The target was bacterial dTDP-4-dehydrorhamnose 3,5-epimerase.

Target sequence: MKAEPLKILGMFLITLEKHGDERGFFLETYRESLFAEFGIHDKFVQDNRSFSLKNVLRGMHYQIQKPKANMVSVLRGKIFDVGVDLRQNSSTFGQWCGVELSAEKPQHLFLPAGVAHGFCTLSDENEMTYKCAGYYDPNDEGGLLWNDPIVGIEWPVANPLINERDNTFPTLSEISAWRLPQLSL

Starting binder sequence: MTLEELARILKEEREGRERRIRILLLQMANALAEGASREERRRYRERLRQLLREYEAIVEAEEAVAAAQ

Here is the predicted structure of the unmutated complex.
């Protein structure tokens, strides 16, 4: 495994090592001790799986009082996976970073607590897993509009399929400063 | 750490604070347009004051590093 730091502080692209031959393959997807060497000390307590068709966009999601890190992988298909830095003391606040994740090139995108997450799908069928360093709390949800003009995410899909909730999230300027992620020191 | 490395780090920190200040001012303007309470207005003023102090400190450090080169 190799970890590459990204331009948003604390985001990593982690490339996995696939071992195989004509019969199939094996790879480790997570090893706590190795991830600690990368600087990832989060305790992942919840794993999620989702399926989405082509041109689906979901995001941008975060938690306000209980921000949590996320680690995203693709089991089938291909996605454009995006973080937006909403950490008020970060030198990269308001910036975004996106990477392509696919089943053919096994990788994790690690998003530290306070970085909002969203993605859009690029294949006909897409299956994702994410490890979360905190529990989903529906009473603590925040959202940022996917096409917010200040952040300016460059999505590779022109007319994505988005649910009503995600398509009505506020812009960054409309979000109260106290409704952005609240990180403990 | 070299002076060149320190200058680069300070520049990144300054630019981050400028971005945060700009966005805070936009958030405050939106809150005022929506009828922000006295308490909300006070919280924005306090946060802005804190950011401006941090910004000034970084600018001073950048000037000191530039003078040392």
């Amino acid at each position: 495994m190799k970890a590459e730091p990204l331009k948003i502080l604390g985001m990593f692209l982690i490339t996995l090592e696939k071992h195989g031959d004509e019969r199939g393959f094996f790879l480790e997807t997570y090893r706590e001790s190795l991830f600690a060497e990368f600087g990832i000390h989060d305790k992942f307590v919840q794993d999620n799986r989702s399926f989405s068709l082509k041109n689906v966009l979901r995001g941008m999601h975060y938690q306000i009082q209980k921000p949590k890190a996320n680690m995203v992988s693709v089991l089938r298909g291909k996605i454009f996976d995006v973080g937006v830095d909403l950490r008020q003391n970060s030198s990269t606040f308001g910036q975004w970073c996106g990477v392509e994740l696919s089943a053919e090139k096994p990788q994790h995108l690690f998003l530290p607590a306070g970085v909002a997450h969203g993605f859009c799908t690029l294949s006909d069928e897409n299956e994702m897993t994410y490890k979360c360093a905190g529990y989903y709390d529906p009473n603590d949800e925040g959202g940022l509009l996917w096409n917010d003009p200040i952040v300016g995410i460059e999505w590779p899909v022109a007319n994505p399929l988005i649910n009503e909730r995600d398509n009505t999230f506020p812009t960054l300027s409309e979000i109260s400063a106290w409704r952005l992620p609240q990180l403990s020191l | 750490m070299t002076l060149e490395e320190l200058a680069r780090i300070l520049k990144e920190e300054r630019e981050g604070r400028e971005r945060r200040i700009r966005i805070l001012l936009l958030q405050m303007a939106n809150a005022l347009a929506e009828g922000a309470s006295r308490e909300e207005r006070r919280r924005y003023r306090e946060r802005l004051r804190q950011l401006l102090r941090e910004y000034e400190a970084i600018v001073e450090a950048e000037e000191a590093v530039a003078a040392a080169q």

All structures here were modeled, and every effect on binding is a prediction drawn from them rather than a measurement.

## Step 1: positions 19 and 22

With R19->I and R22->A in its first helix, the binder ranked far worse than the starting design. Its R19 had hydrogen-bonded to the backbone of target S91 and F93 and lain against G94 and Q95, whereas its R22 only grazed target I150. The variant could not be placed reliably. Losing R19 was the likelier cause, since isoleucine has no side-chain donor, but the substitutions were not separated here.

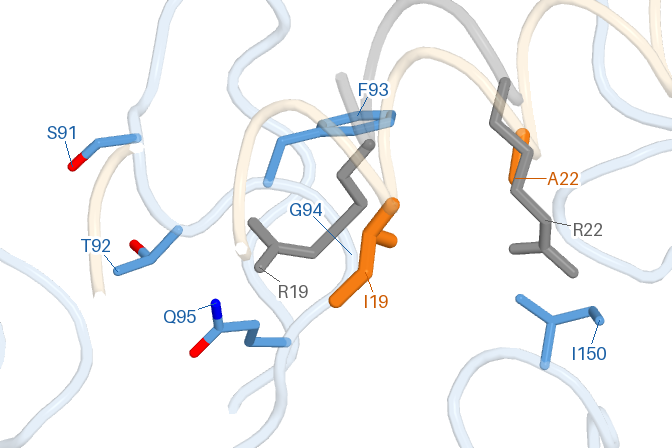
R19->I and R22->A beside target S91, F93, Q95 and I150, with old side chains in gray, new ones in orange and target residues in blue. Throughout, dashed lines are the polar contacts of just the one model drawn; some don't hold up in repeat predictions, and the text doesn't count them.

## Step 2: position 55

Y55->H, in the second helix, scored above the starting design and became the incumbent, the best design so far. Neither side chain kept a steady contact with the target. Elsewhere, binder R47 exchanged its hydrogen bond to target Q88 for bonds to the Q88 backbone and N89. Any benefit was presumably indirect.

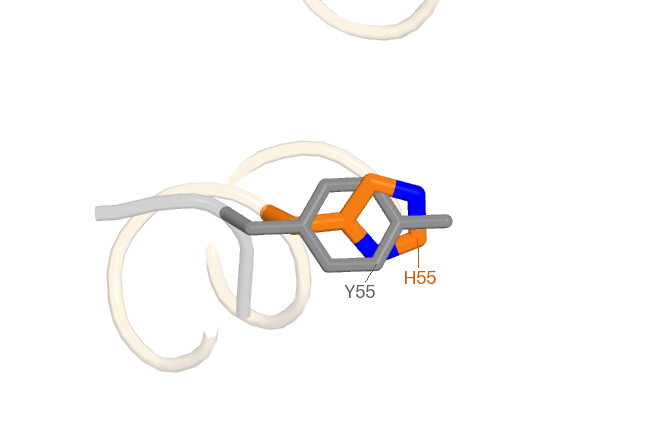
Y55->H, with no target residue close enough to be drawn.

## Step 3: positions 13, 20 and 27

The combination of E13->A, R20->Y and Q27->M ranked worse than the incumbent. Binder E13 had been marginal to the interface, and the new Y20 retained arginine's packing on target Q88 and F93 while bonding to the Q88 backbone. Binder Q27, however, had hydrogen-bonded to the backbone of target L172 and I175, and methionine merely rested against F93 and S173. That loss was a plausible cost, though contacts also shifted elsewhere.

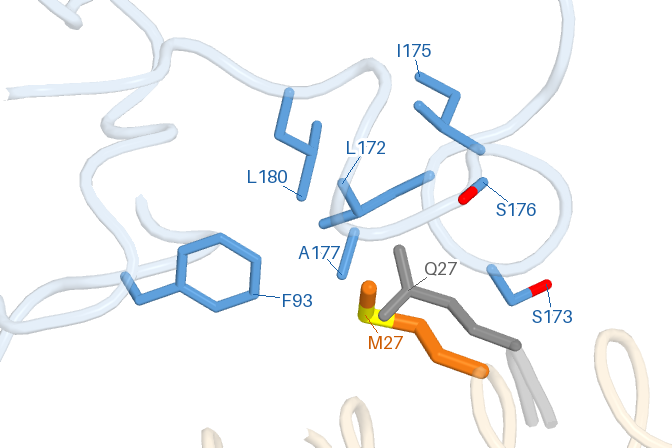
Q27->M among target F93, L172, S173, I175 and A177.

## Step 4: positions 13, 24 and 43

A variant carrying E13->M, L24->I and R43->L was expected to be a much weaker binder. Of the original side chains, only R43 had made substantial contact, lying against target W178; E13 and L24 just brushed target S91 and A177, respectively. Arginine suits a tryptophan ring, offering both a flat surface and a positive charge. No dependable binding arrangement emerged, however, so the responsible substitution remained unknown.

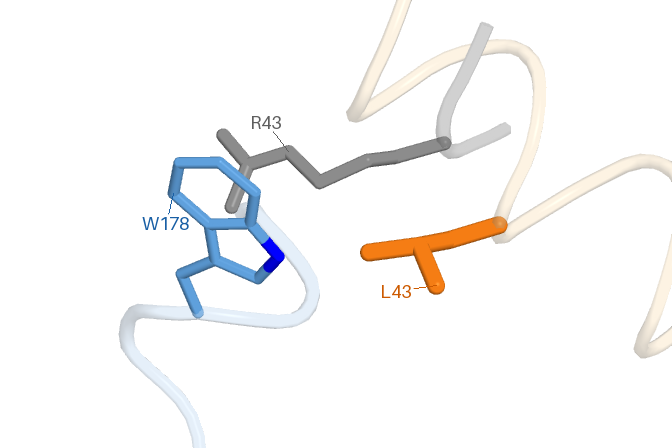
R43->L next to target W178.

## Step 5: positions 12 and 23

E12->G together with I23->V ranked better, and both were carried forward. Binder position 12 stayed at the fringe, near target S91. The smaller V23 still packed against target F93 and L172 but gave up I150, which binder L26 now contacted, while binder R47 lost its bond to the target's Q88 backbone. The helix may have settled more comfortably on this hydrophobic patch, although neither substitution was tested alone.

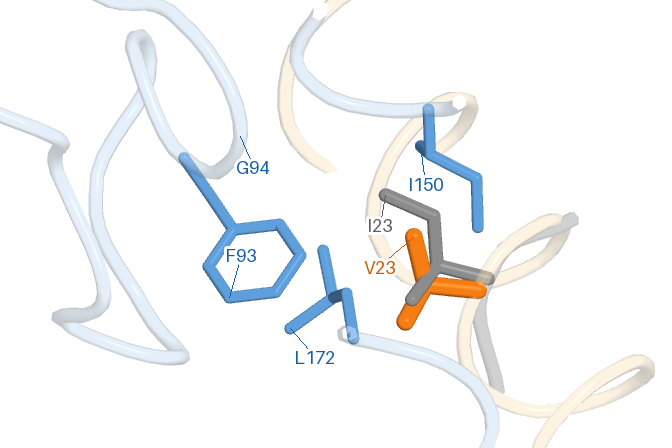
I23->V facing target F93, I150 and L172.

## Step 6: positions 20, 27 and 47

Making R20->Y, Q27->M and R47->H together gave a design that scored far below the incumbent. Binder position 20 lost its hold on target Q88, keeping only F93. M27 traded glutamine's backbone hydrogen bonds for nonpolar contact with target F93, L172 and L180, and H47 scarcely reached Q88. The binder shifted on the surface, and its L26 and N30 came away from target I150 and E174, suggesting that the lost polar contacts had helped position it.

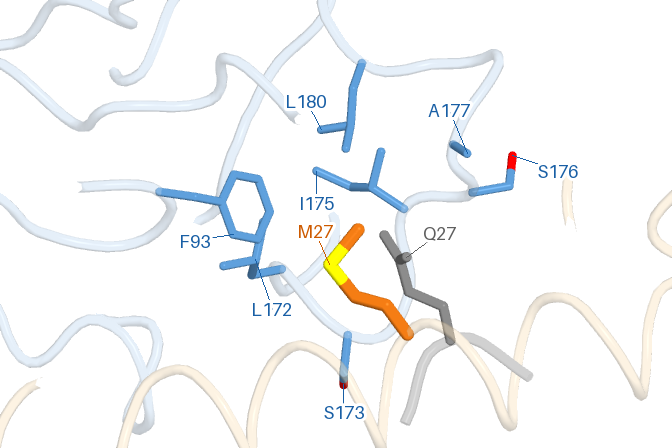
Q27->M near target F93, L172, I175 and L180.

## Step 7: position 44

On its own, Y44->L ranked far worse. The binder's tyrosine had packed against target A177 and hydrogen-bonded to its backbone. Leucine is shorter and cannot form that bond, and the variant had no reliable modeled placement. Hydrophobic character alone was apparently insufficient here.

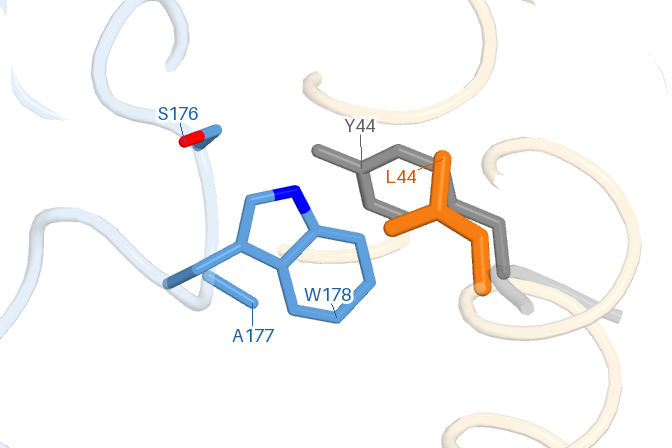
Y44->L beside target S176, A177 and W178.

## Step 8: positions 11, 17 and 27

K11->R, R17->K and Q27->M jointly produced what was expected to be a weaker binder. The first two conserved their charge and changed little: binder position 11 stayed clear of the target, and position 17 still skimmed target N89. M27 packed broadly against target L172, S173, I175, A177 and L180, but without glutamine's hydrogen bonds, making it the main suspect.

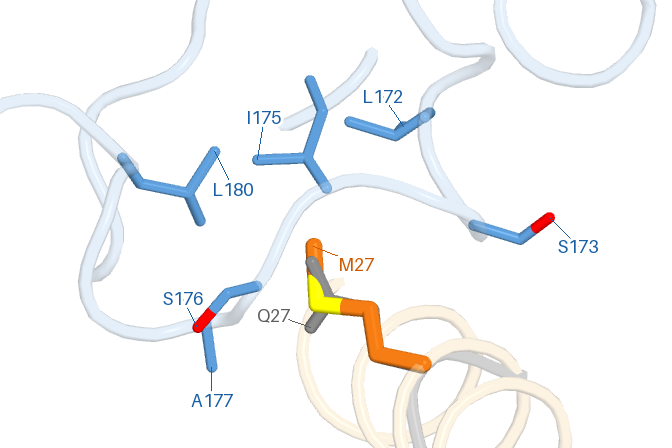
Q27->M against target L172, S173, I175, A177 and L180.

## Step 9: position 27

Alone, Q27->M scored far below the incumbent. Methionine packed against target L172, S173, A177 and L180, so surface contact was not lacking. What it could not replace was the amide that had bonded to the backbone of L172 and I175, and covering those polar groups without a partner was probably costly. The contacts did not explain why the penalty exceeded that in step 8.

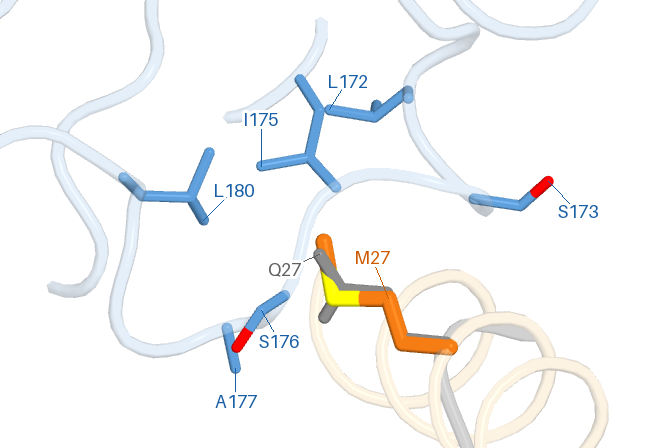
Q27->M alongside target L172, S173, A177 and L180.

## Step 10: positions 19 and 20

The pair R19->A and R20->K ranked far worse. Binder R19 had bonded to the backbone of target S91 and F93, and binder R20 to target Q88. Alanine removed the first interaction outright, while lysine kept the charge at position 20 but not arginine's flat array of donors. The modeled complex was too uncertain to apportion the loss.

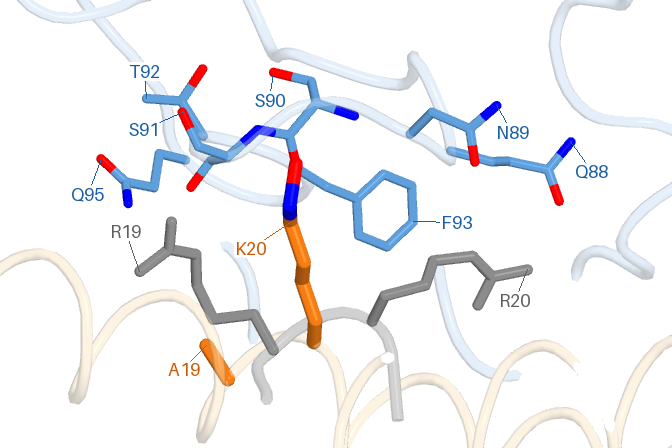
R20->K and R19->A near target Q88, S91, F93 and Q95.

## Step 11: position 44

After Y44->F, the design was expected to be a much weaker binder. Phenylalanine preserved the ring and removed only the hydroxyl, yet no convincing complex was obtained. Taken with the leucine variant, this implied that the hydrogen bond to the backbone of target A177 was central to the role of binder Y44.

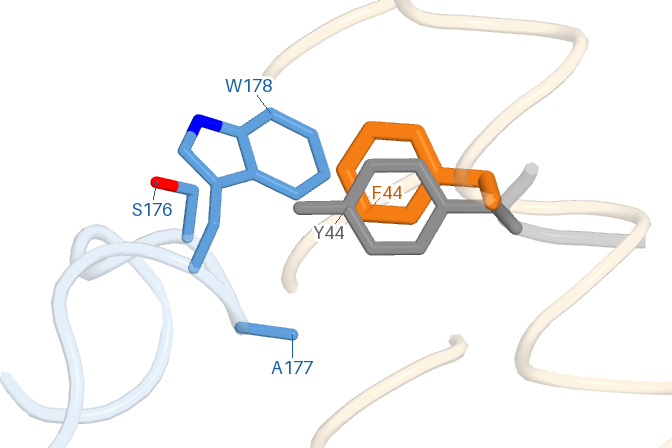
Y44->F close to target S176, A177 and W178.

## Step 12: positions 19 and 47

R19->Y combined with R47->M scored far below the incumbent. Y19 lay against target F93, G94 and I150 but did not reproduce arginine's backbone bonds. M47 found packing on target A177, and binder E40 on W178, while binder Q27 lost its bond to the L172 backbone. The added packing seemingly could not compensate for the missing hydrogen bonds.

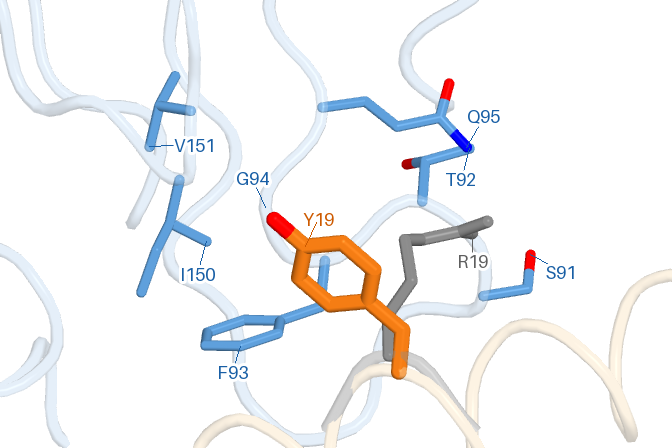
R19->Y amid target S91, F93, G94, Q95 and I150.

## Step 13: position 19

R19->I by itself ranked far worse. Isoleucine made only glancing contact with target F93, losing the backbone bonds to S91 and F93 and the packing on Q95. Binder L26 also moved from target I150 to S173. This isolated the importance of R19, whose reach and hydrogen-bond donors evidently suited the exposed backbone of that target loop.

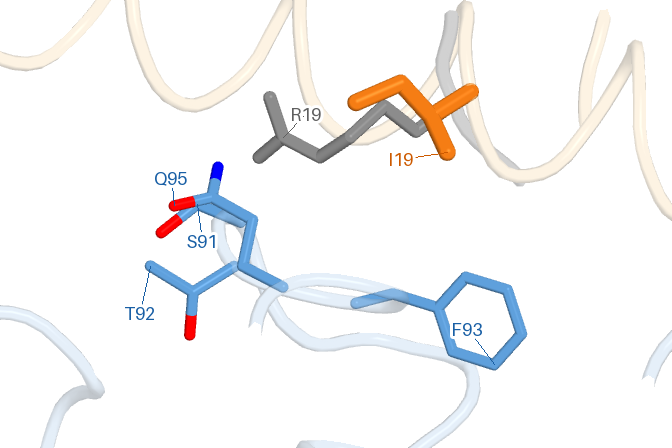
R19->I opposite target S91, T92, F93 and Q95.

## Step 14: position 23

The single substitution V23->E was expected to give a much weaker binder. Valine had sat against target F93 and L172, and the glutamate variant could not be positioned with confidence. A carboxylate between these nonpolar side chains would have to shed water without gaining a partner, a likely reason why isoleucine and valine were accommodated and glutamate was not.

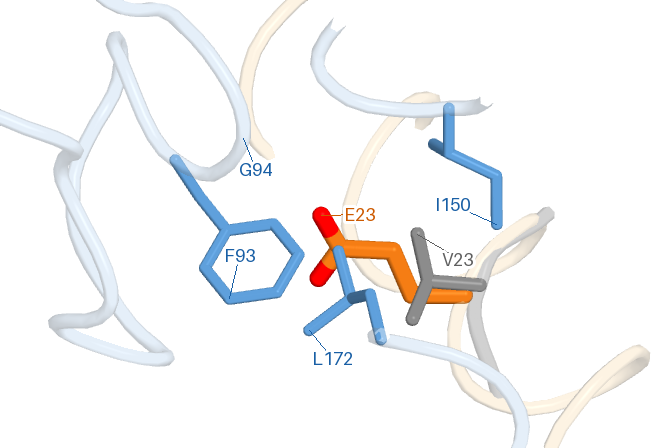
V23->E, laid onto the earlier design's pose, near target F93, I150 and L172.

## Step 15: positions 13, 20 and 51

With E13->A, R20->Y and L51->Q, the design scored above the incumbent and replaced it. Y20 gave up the hydrogen bond to target Q88 but kept packing on Q88 and F93, a reasonable setting for an aromatic ring. A13 stayed peripheral, and Q51 came just within reach of target Q88. Binder R17 gained a bond to target N89, and binder Q27 added packing on I175. No single substitution could be credited, but the first two had also appeared in step 3, which pointed to Q27->M as the likely liability there.

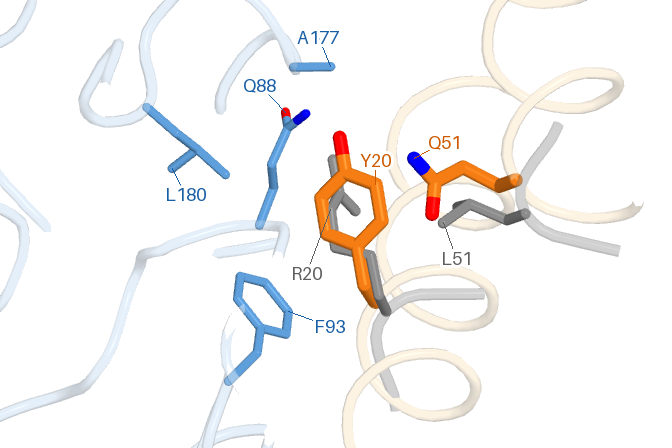
R20->Y and L51->Q around target Q88, F93, A177 and L180.

## Step 16: positions 19, 44 and 54

Together, R19->A, Y44->I and E54->F ranked far worse than the new incumbent, and no trustworthy placement was found. Binder E54 had hardly contacted target N89, but R19 and Y44 had bonded to the target backbone at S91 and F93 and at A177, respectively. Given the earlier single substitutions, either loss might have sufficed.

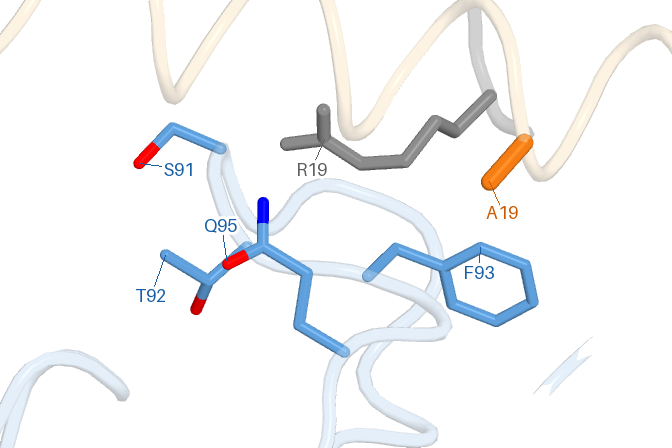
R19->A beside target S91, T92, F93 and Q95.

## Step 17: positions 27, 47 and 51

Q27->M, R47->H and Q51->A yielded a design that scored below the incumbent. M27 again packed widely without bonding to the target backbone. H47 contacted target A177 in place of arginine's bond to Q88 and packing on W178, and A51 lost its faint contact with Q88. New bonds from binder R17 and Y20 to target Q88 apparently did not offset these losses and the reduced packing of binder L26, N30 and Y44.

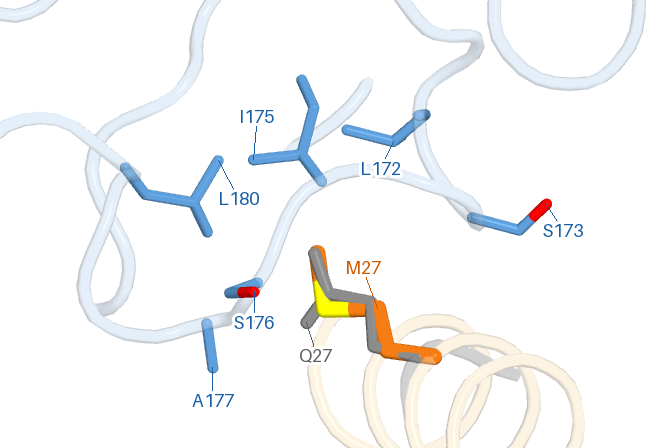
Q27->M next to target L172, S173, I175, A177 and L180.

## The resulting design

The best design overall came from step 15 and carried E12->G, E13->A, R20->Y, I23->V, L51->Q and Y55->H. It ranked far better than the start, and its interface was modeled with confidence.

Final binder sequence: MTLEELARILKGAREGRERYIRVLLLQMANALAEGASREERRRYRERLRQQLREHEAIVEAEEAVAAAQ

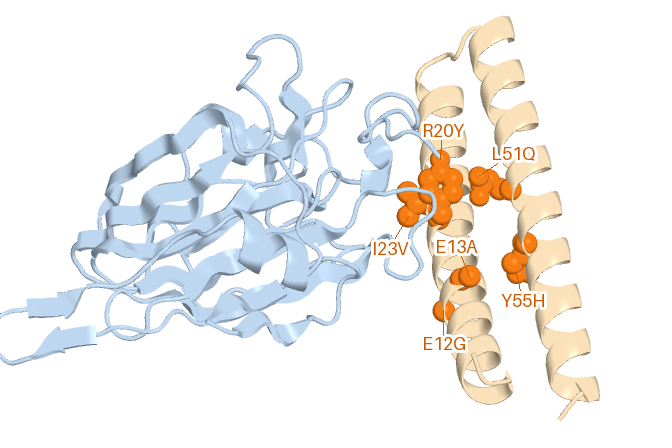
The whole final complex, with the target in pale blue, the binder in pale orange and side chains that differ from the start as orange spheres.

The predictions favored a binder that hydrogen-bonded to the target's backbone: arginine at position 19 for target S91 and F93, glutamine at 27 for L172 and I175, and tyrosine at 44 for A177. Position 23 called for a compact hydrophobic side chain against target F93 and L172, supported by binder L26 on I150 and S173.

Around this core, tyrosine or arginine at binder position 20 covered target Q88 and F93, while binder R17 bonded to N89 and binder N30 rested on E174. Binder R43 and R47 lay against target W178, with R47 also bonding to Q88; both appeared worth keeping, though neither was replaced alone. Peripheral binder positions 12, 13, 51 and 55 offered room for change.

Above all, the predictions argued against a negative charge at binder position 23 and against trading the backbone hydrogen bonds of R19, Q27 or Y44 for nonpolar contact, even when the replacement touched more of the target.